The target is a zinc/iron-chelating domain-containing protein from Gammaproteobacteria.

Target sequence: MTRQCQPCTACCDGWVQITVKGCEAYPGHPCPHSTGQGCDDYENRPVNPCRNFECAWIKQGSRLPDDFRPDECGALVIDHVLTWEGLVVDLAVPVGREIPEKTLNWLMQEAEKKMRPLIYQMQDPEVDELEKNPLTLAYGPPAFQQWVMQQQAEGRKLW

Starting nanobody, numbered sequentially along the chain: QGQLVESGGGLVQPGGSLRLSCADAGSNPNTLYTGWYRQAPGKERELVARIAINGRIRYADFVKGRFTISRDNAKSTLYLQMNSLKPEDTAMYYCAKGVLPGPQRKYTYWGQGTRVTVSA

Structure prediction before any mutation:
């Protein structure tokens, strides 16, 4: 194991919505134990969600570059959040309001190369406040993009 | 743009109602929102109401519950029900669609507009 999460706190800072010991974390509402430099209760982390969660970057055999630690590249990638038409679909959430263009371009190229469509999120650019449920966008075959748009417009949860 | 077509504008008396429709004939990837804007003579274009792709609705403060935005996804049509109309609601009303194709910057597509006139 050559990769370490520290000092990354992206999964604790609310960019991925989780509940830790009854406290809900979401954009603008980080886990109370996230200090911005680590977890201040690290040794007492619950098995779910904290100990069991591995972002795509930290996982053994990760295909992501070394500089794609979420706090470095601005995105947290979660593999295989759903399957669409037999294709594995991955999720990228921003560390912040949106995924940086360079990072998103790389993820899109990787999605094409591996034939794994991508869903990704961003905050509504017309709203200054961080919203709990960001906008969900799609990259992949045109039918996949239409499918994601339709599911979201109809209020259906995708993952 | 030729993707959005508004209808339903007209002349009404104060206190009256109109229902605006916006047909979306285009297919665009990654629509962020659809909404209604208005522009009165000598004023800047301003938001009236908007639905984000995730269903979240926002209204301008001046709406104060008088207008209701809705969307019929099966017909690809956006509506604005306008009630309790006032002379200050007189404006050209535009349908708008915000899109984000890939990592590119946001684009906004506009319809040609439909005129609403509220006068005694």
């Amino acid at each position: 194991m050559t990769r370490q999460c520290q000092p990354c706190t992206a999964c604790c800072d609310g960019w991925v919505q989780i509940t830790v010991k009854g406290c809900e974390a979401y954009p603008g509402h980080p886990c109370p134990h996230s200090t911005g430099q680590g977890c201040d209760d690290y040794e007492n982390r619950p098995v779910n969600p904290c100990r069991n969660f591995e972002c795509a970057w930290i996982k053994q055999g990760s295909r992501l570059p070394d500089d794609f630690r979420p706090d470095e590249c601005g995105a947290l990638v979660i593999d295989h959040v759903l399957t669409w038409e037999g294709l594995v679909v991955d999720l990228a959430v921003p560390v912040g309001r949106e995924i940086p263009e360079k990072t998103l371009n790389w993820l899109m190229q990787e999605a094409e190369k591996k034939m794994r469509p991508l869903i990704y999120q961003m905050q509504d650019p017309e709203v200054d406040e961080l919203e709990k449920n960001p906008l969900t966008l799609a990259y992949g075959p045109p039918a996949f993009q239409q499918w994601v748009m339709q599911q979201q417009a109809e209020g259906r949860k995708l993952w | 743009q030729g993707q959005l077509v508004e209808s339903g504008g007209g002349l009404v008396q104060p206190g009256g109602s109109l229902r605006l429709s916006c047909a979306d004939a285009g297919s665009n990837p990654n629509t962020l929102y659809t909404g209604w804007y208005r522009q009165a003579p000598g004023k800047e274009r301003e938001l009236v109401a908007r639905i984000a792709i995730n269903g979240r609705i926002r209204y301008a403060d001046f709406v104060k519950g008088r207008f209701t935005i809705s969307r019929d996804n099966a017909k690809s049509t956006l509506y604005l029900q306008m009630n309790s109309l006032k002379p200050e609601d007189t404006a050209m009303y535009y349908c708008a669609k915000g899109v984000l194709p890939g990592p590119q910057r946001k684009y906004t597509y506009w319809g040609q507009g439909t005129r609403v006139t509220v006068s005694a």

All structures and outcomes here are computed predictions, and none has been measured in a lab.

## Design 1: positions 29, 53 and 104

The binder takes three substitutions: P to F at position 29 in CDR1, I to N at position 53 in CDR2, and Q to H at position 104 in CDR3. Originally, P29 rests against target Q145, I53 against target L135, M149 and Q152, and Q104 has no stable partner.

The design comes out far ahead in the prediction and becomes the reference, the running best on which further substitutions are made and judged. N53 still touches target L135 and hydrogen-bonds to Q152 and the T136 backbone. H104 meets target E101, while F29 makes no lasting contact. The added hydrogen bonds may help, but no substitution can take sole credit here.

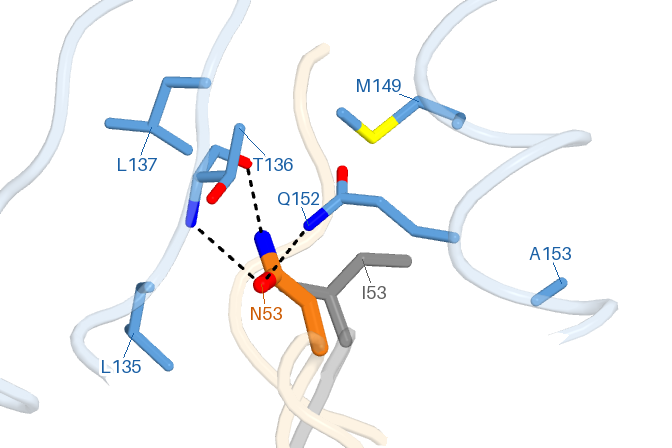
I to N at position 53 near target L135, T136 and Q152, with the old side chain gray, the new one orange and target residues blue. Throughout, dashed lines are the polar contacts of just the one model drawn; only those that persist from model to model count as bonds in the text.

## Design 2: position 54

N to K at position 54 replaces a CDR2 residue that touches target L135 and hydrogen-bonds to E131 and the N133 backbone. This is predicted to diminish binding greatly, and the reference stays. The variant cannot be placed reliably on the target. Lysine's charge might suit E131, but its long side chain may not fit.

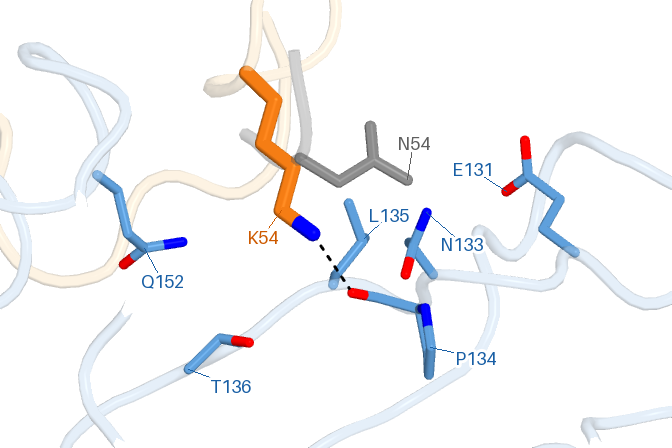
N to K at position 54, near target E131, N133 and L135.

## Design 3: position 103

In CDR3, P to W at position 103 alters a residue lying against target L104 and M108. The result is a poorer predicted binder. Tryptophan keeps only M108, and binder N28 and N54 lose hydrogen bonds to target Q145 and E131, respectively. The bulky ring may nudge the whole nanobody out of place.

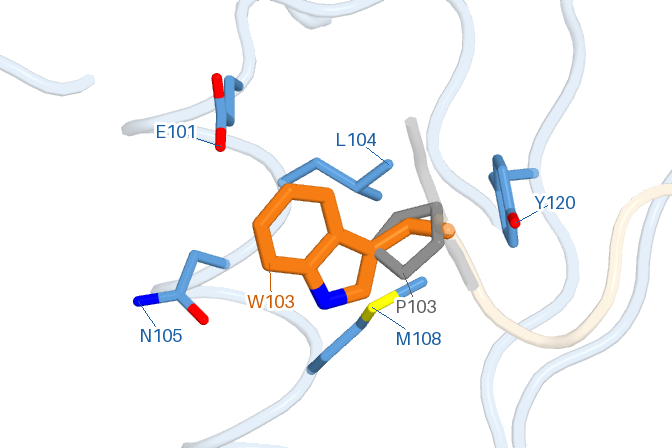
P to W at position 103, beside target L104 and M108.

## Design 4: position 28

N to T at position 28 changes a CDR1 residue whose backbone hydrogen-bonds to target Q145. The substitution is predicted to boost binding and joins the reference. T28 preserves that bond and also nestles against target P142 and Q146, probably because its short, branched side chain fits this helix surface.

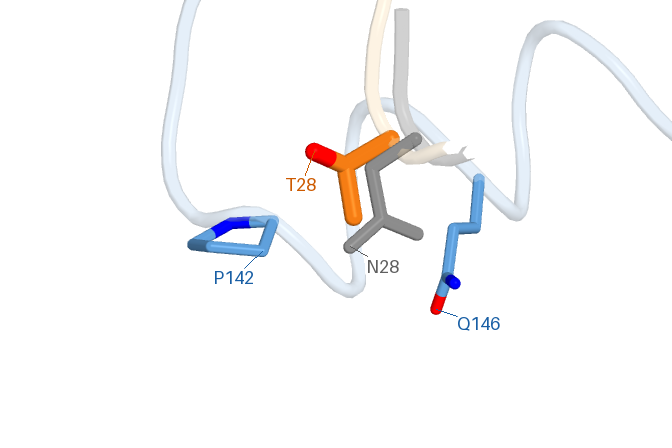
N to T at position 28, with target P142 and Q146.

## Design 5: position 58

R to L at position 58 removes a CDR2 arginine that hydrogen-bonds to the backbone of target E126. This design falls behind the reference in the prediction. Leucine finds no steady partner, likely lacking the reach and polarity needed for this acidic target loop.

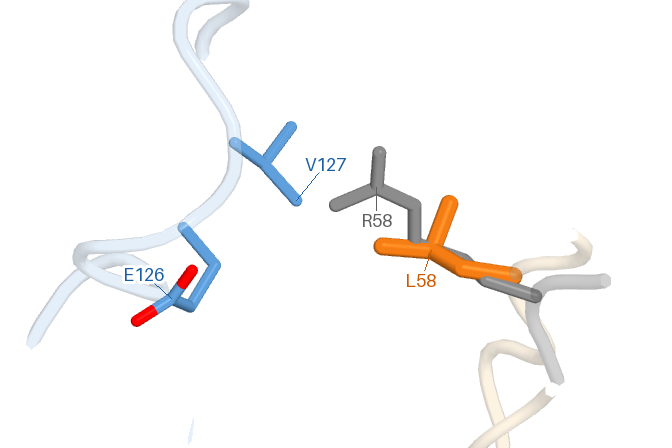
R to L at position 58, near target E126 and V127.

## Design 6: positions 52, 54 and 106

This design combines A to N at position 52 and N to F at position 54 in CDR2 with K to N at position 106 in CDR3. A52 grazes target D124 and L135, N54 bonds to target E131 and N133, and K106 forms a salt bridge with target E126.

It is a much poorer predicted binder, with no dependable bound structure. Phenylalanine cannot make asparagine's side-chain hydrogen bonds, though any of the substitutions could be responsible.

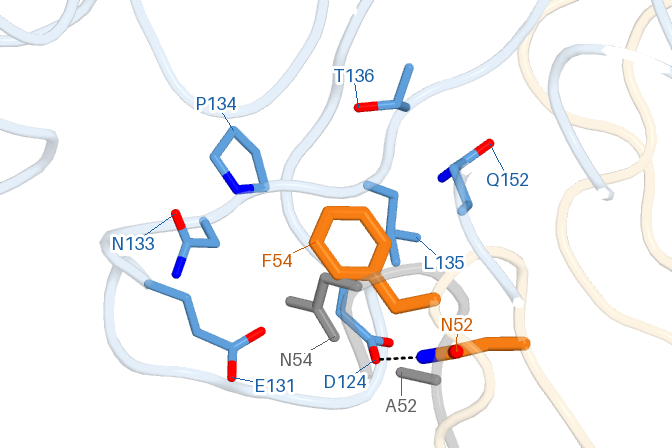
N to F at position 54 and A to N at position 52, near target D124, E131 and L135.

## Design 7: positions 30, 50 and 53

N to F at position 30 in CDR1 accompanies R to E at position 50 and N to W at position 53 in CDR2. N30 touches target L137, A138 and M149 and bonds to the A138 backbone. R50 forms a salt bridge with target D124, and N53 bonds to the target's T136 backbone.

The combination comes out far behind in the prediction, and its placement is uncertain. Crowding by the aromatic rings and charge repulsion near D124 are plausible causes that cannot be separated.

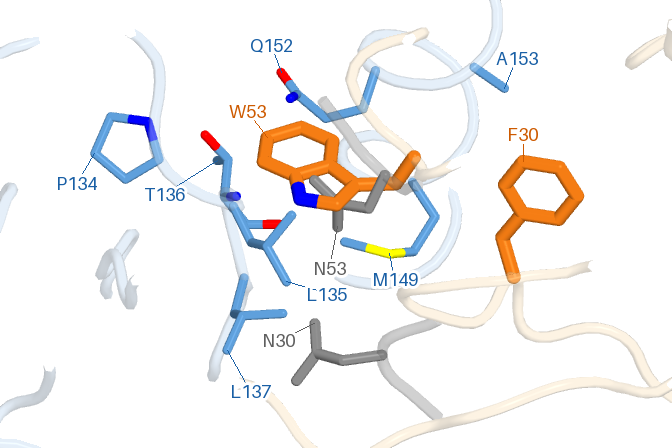
N to W at position 53 and N to F at position 30, overlaid on the reference's pose near target L135, T136 and L137.

## Design 8: position 106

K to Y at position 106 replaces the CDR3 lysine paired with target E126. Predicted binding diminishes. Tyrosine makes no stable contact, and binder T28 and N30 lose packing against target P142 and A138. Removing a positive charge beside an acidic loop may contribute, as may these distant shifts.

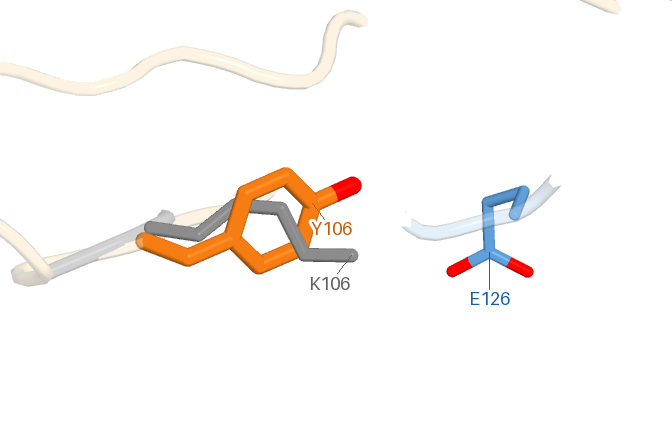
K to Y at position 106, beside target E126.

## Design 9: position 54

With N to H at position 54, a ring replaces the amide that sits by target E131, N133 and L135. The design is a far poorer predicted binder. Yet H54 keeps the hydrogen bonds and adds packing against N133, so the contacts do not explain the loss. The larger ring may fit only with strain.

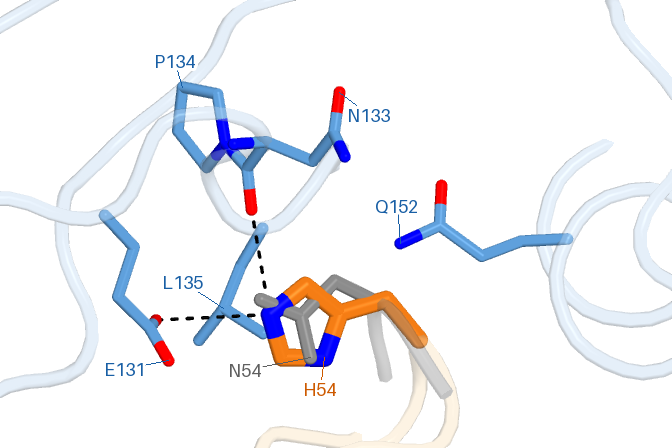
N to H at position 54, among target E131, N133 and L135.

## Design 10: positions 28, 53 and 58

The substitutions are T to V at position 28, N to S at position 53 and R to N at position 58. In the reference, T28 meets target P142, Q145 and Q146, while N53 and R58 bond to the target backbone at T136 and E126.

Together they are predicted to diminish binding sharply. V28 retains threonine's contacts, but S53 only brushes the target and N58 loses hold, which suggests that the shortened CDR2 side chains are the cause.

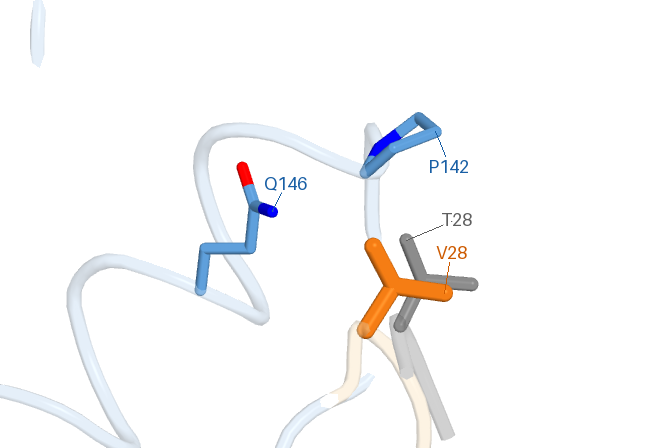
T to V at position 28, with target P142 and Q146.

## Design 11: position 54

N to S at position 54 shortens the residue that bonds to target E131 and N133 and touches L135. The variant comes out behind in the prediction. Serine merely rests against N133, without those hydrogen bonds. It costs less than lysine or histidine, so this site may tolerate a small residue better than a large one.

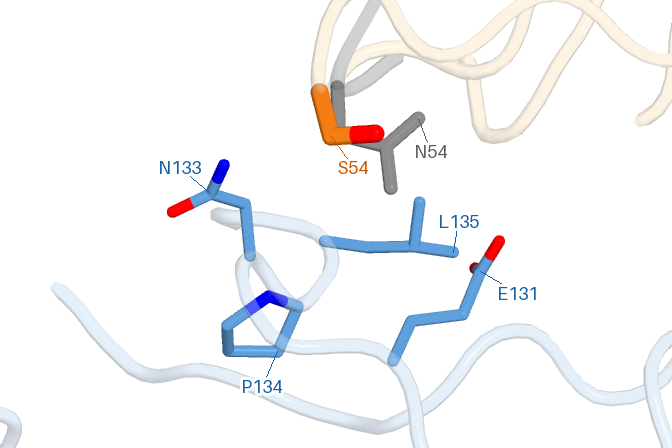
N to S at position 54, near target E131 and N133.

## Design 12: position 53

N to L at position 53 swaps out the amide that touches target L135 and bonds to the T136 backbone. This gives a much poorer predicted binder with no reliable docking arrangement. Leucine resembles asparagine in shape but is nonpolar, so it probably leaves the target strand's backbone without a hydrogen-bond partner.

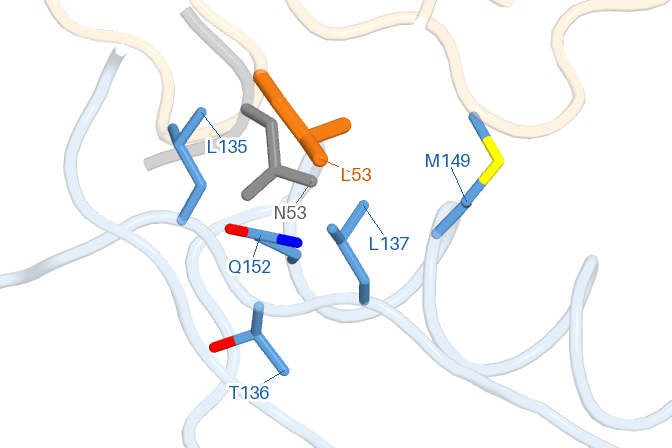
N to L at position 53, near target L135, T136 and Q152.

## Design 13: position 98

G to E at position 98 adds a side chain at a CDR3 site with no steady target contact. The design is a better predicted binder and becomes the reference.

E98 does not engage the target either. Elsewhere, binder Y33 gains a hydrogen bond to target D124 and packing against D124 and E126, while binder K106 loses its salt bridge, which thus appears dispensable. The benefit may be indirect, with the replacement of flexible glycine settling the loop differently.

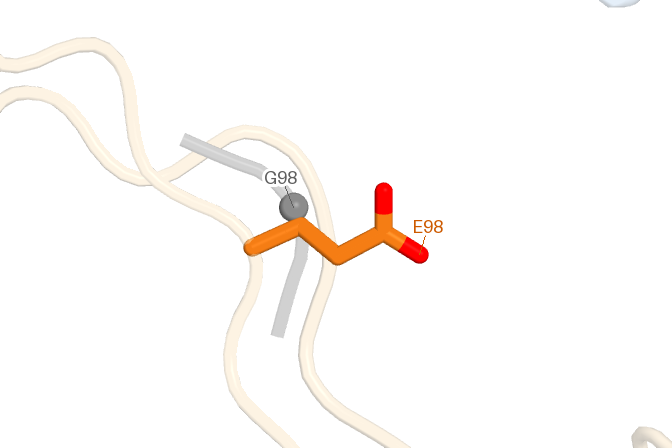
G to E at position 98, with no target residue close enough to draw.

## Design 14: position 53

N to R at position 53 lengthens a residue that now touches target L135 and bonds to Q152 and the T136 backbone. The prediction puts it far behind the reference. Arginine keeps those bonds but packs against target L137 instead, and binder T28, N30 and R71 each lose a contact. Hydrogen bonding seems insufficient if the side chain is big enough to displace its neighbors.

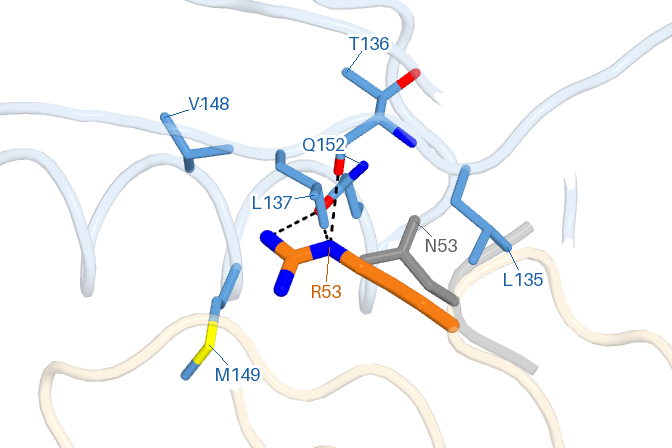
N to R at position 53, near target T136, L137 and Q152.

## Design 15: position 53

N to I at position 53 restores the starting residue in place of the amide bonded to target T136 and Q152. Predicted binding diminishes greatly. Isoleucine touches target L135 and Q152 without hydrogen bonds, and binder N54 loses its bond to target E131. This reversal isolates position 53 and supports asparagine as an important part of the gain in design 1.

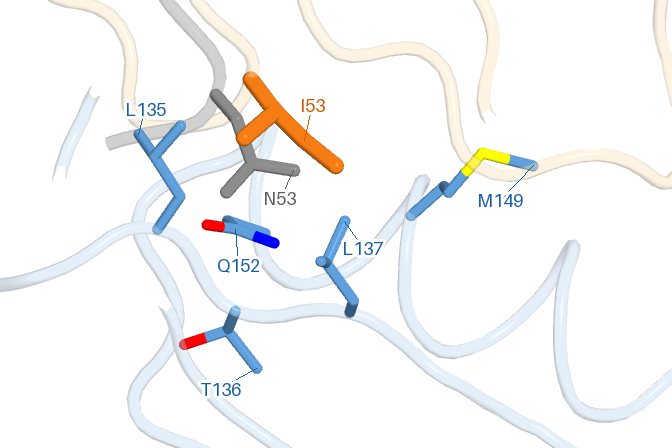
N to I at position 53, beside target L135, T136 and Q152.

## Design 16: position 30

N to G at position 30 removes the side chain from a CDR1 residue that touches target L137, A138 and M149 and bonds to the A138 backbone. The design lands far behind in the prediction. Glycine only skims target L137 and Q145, and binder T28 loses its hold on target P142 and Q145. Asparagine likely both anchors and shapes this loop.

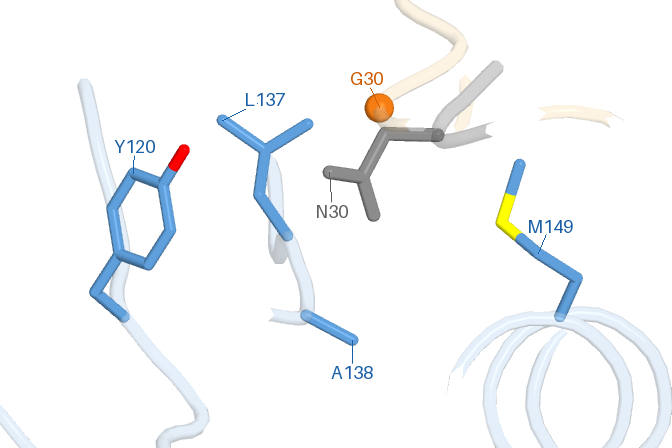
N to G at position 30, near target L137, A138 and M149.

## Design 17: position 33

Y to K at position 33 replaces the CDR1 tyrosine that lies against target D124 and E126 and hydrogen-bonds to D124. The variant is a poorer predicted binder. K33 forms salt bridges with these acids, but binder R50 loses its bridge to D124. Lysine may simply compete for an existing partner while giving up the ring's packing.

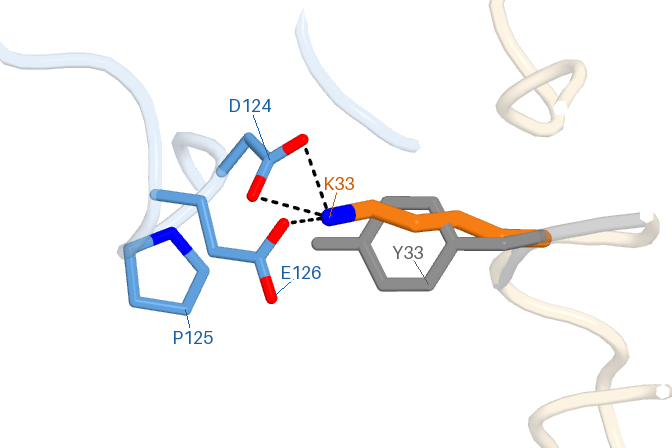
Y to K at position 33, beside target D124 and E126.

## What the predictions favor

Design 13 is the best overall, far ahead of the start in the prediction. It carries T28, F29, N53, E98 and H104, and its interface is modelled with confidence.

Final sequence: QGQLVESGGGLVQPGGSLRLSCADAGSTFNTLYTGWYRQAPGKERELVARIANNGRIRYADFVKGRFTISRDNAKSTLYLQMNSLKPEDTAMYYCAKEVLPGPHRKYTYWGQGTRVTVSA

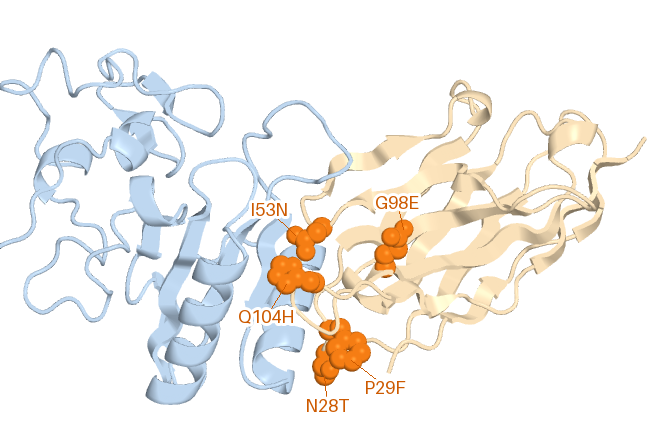
The final complex, with the target pale blue, the binder pale orange and side chains that differ from the start as orange spheres.

The predictions favor asparagines at binder positions 30, 53 and 54, where compact amides can hydrogen-bond to the target backbone at A138, T136 and N133. The target's acidic loop, with D124, E126 and E131, is matched by binder Y33 and arginines at 50, 56 and 58, although R56 is never varied. Against the target's helices, threonine suits binder position 28, and proline does better than tryptophan at 103. Glutamate at 98 appears to help indirectly, while the separate contributions of binder F29 and H104 remain unknown.

The predictions disfavor hydrophobic or long side chains at 53, larger or smaller ones at 54, glycine at 30, leucine at 58 and tyrosine at 106. They also caution against adding positive charge just because an acid is nearby, as with lysine at 33.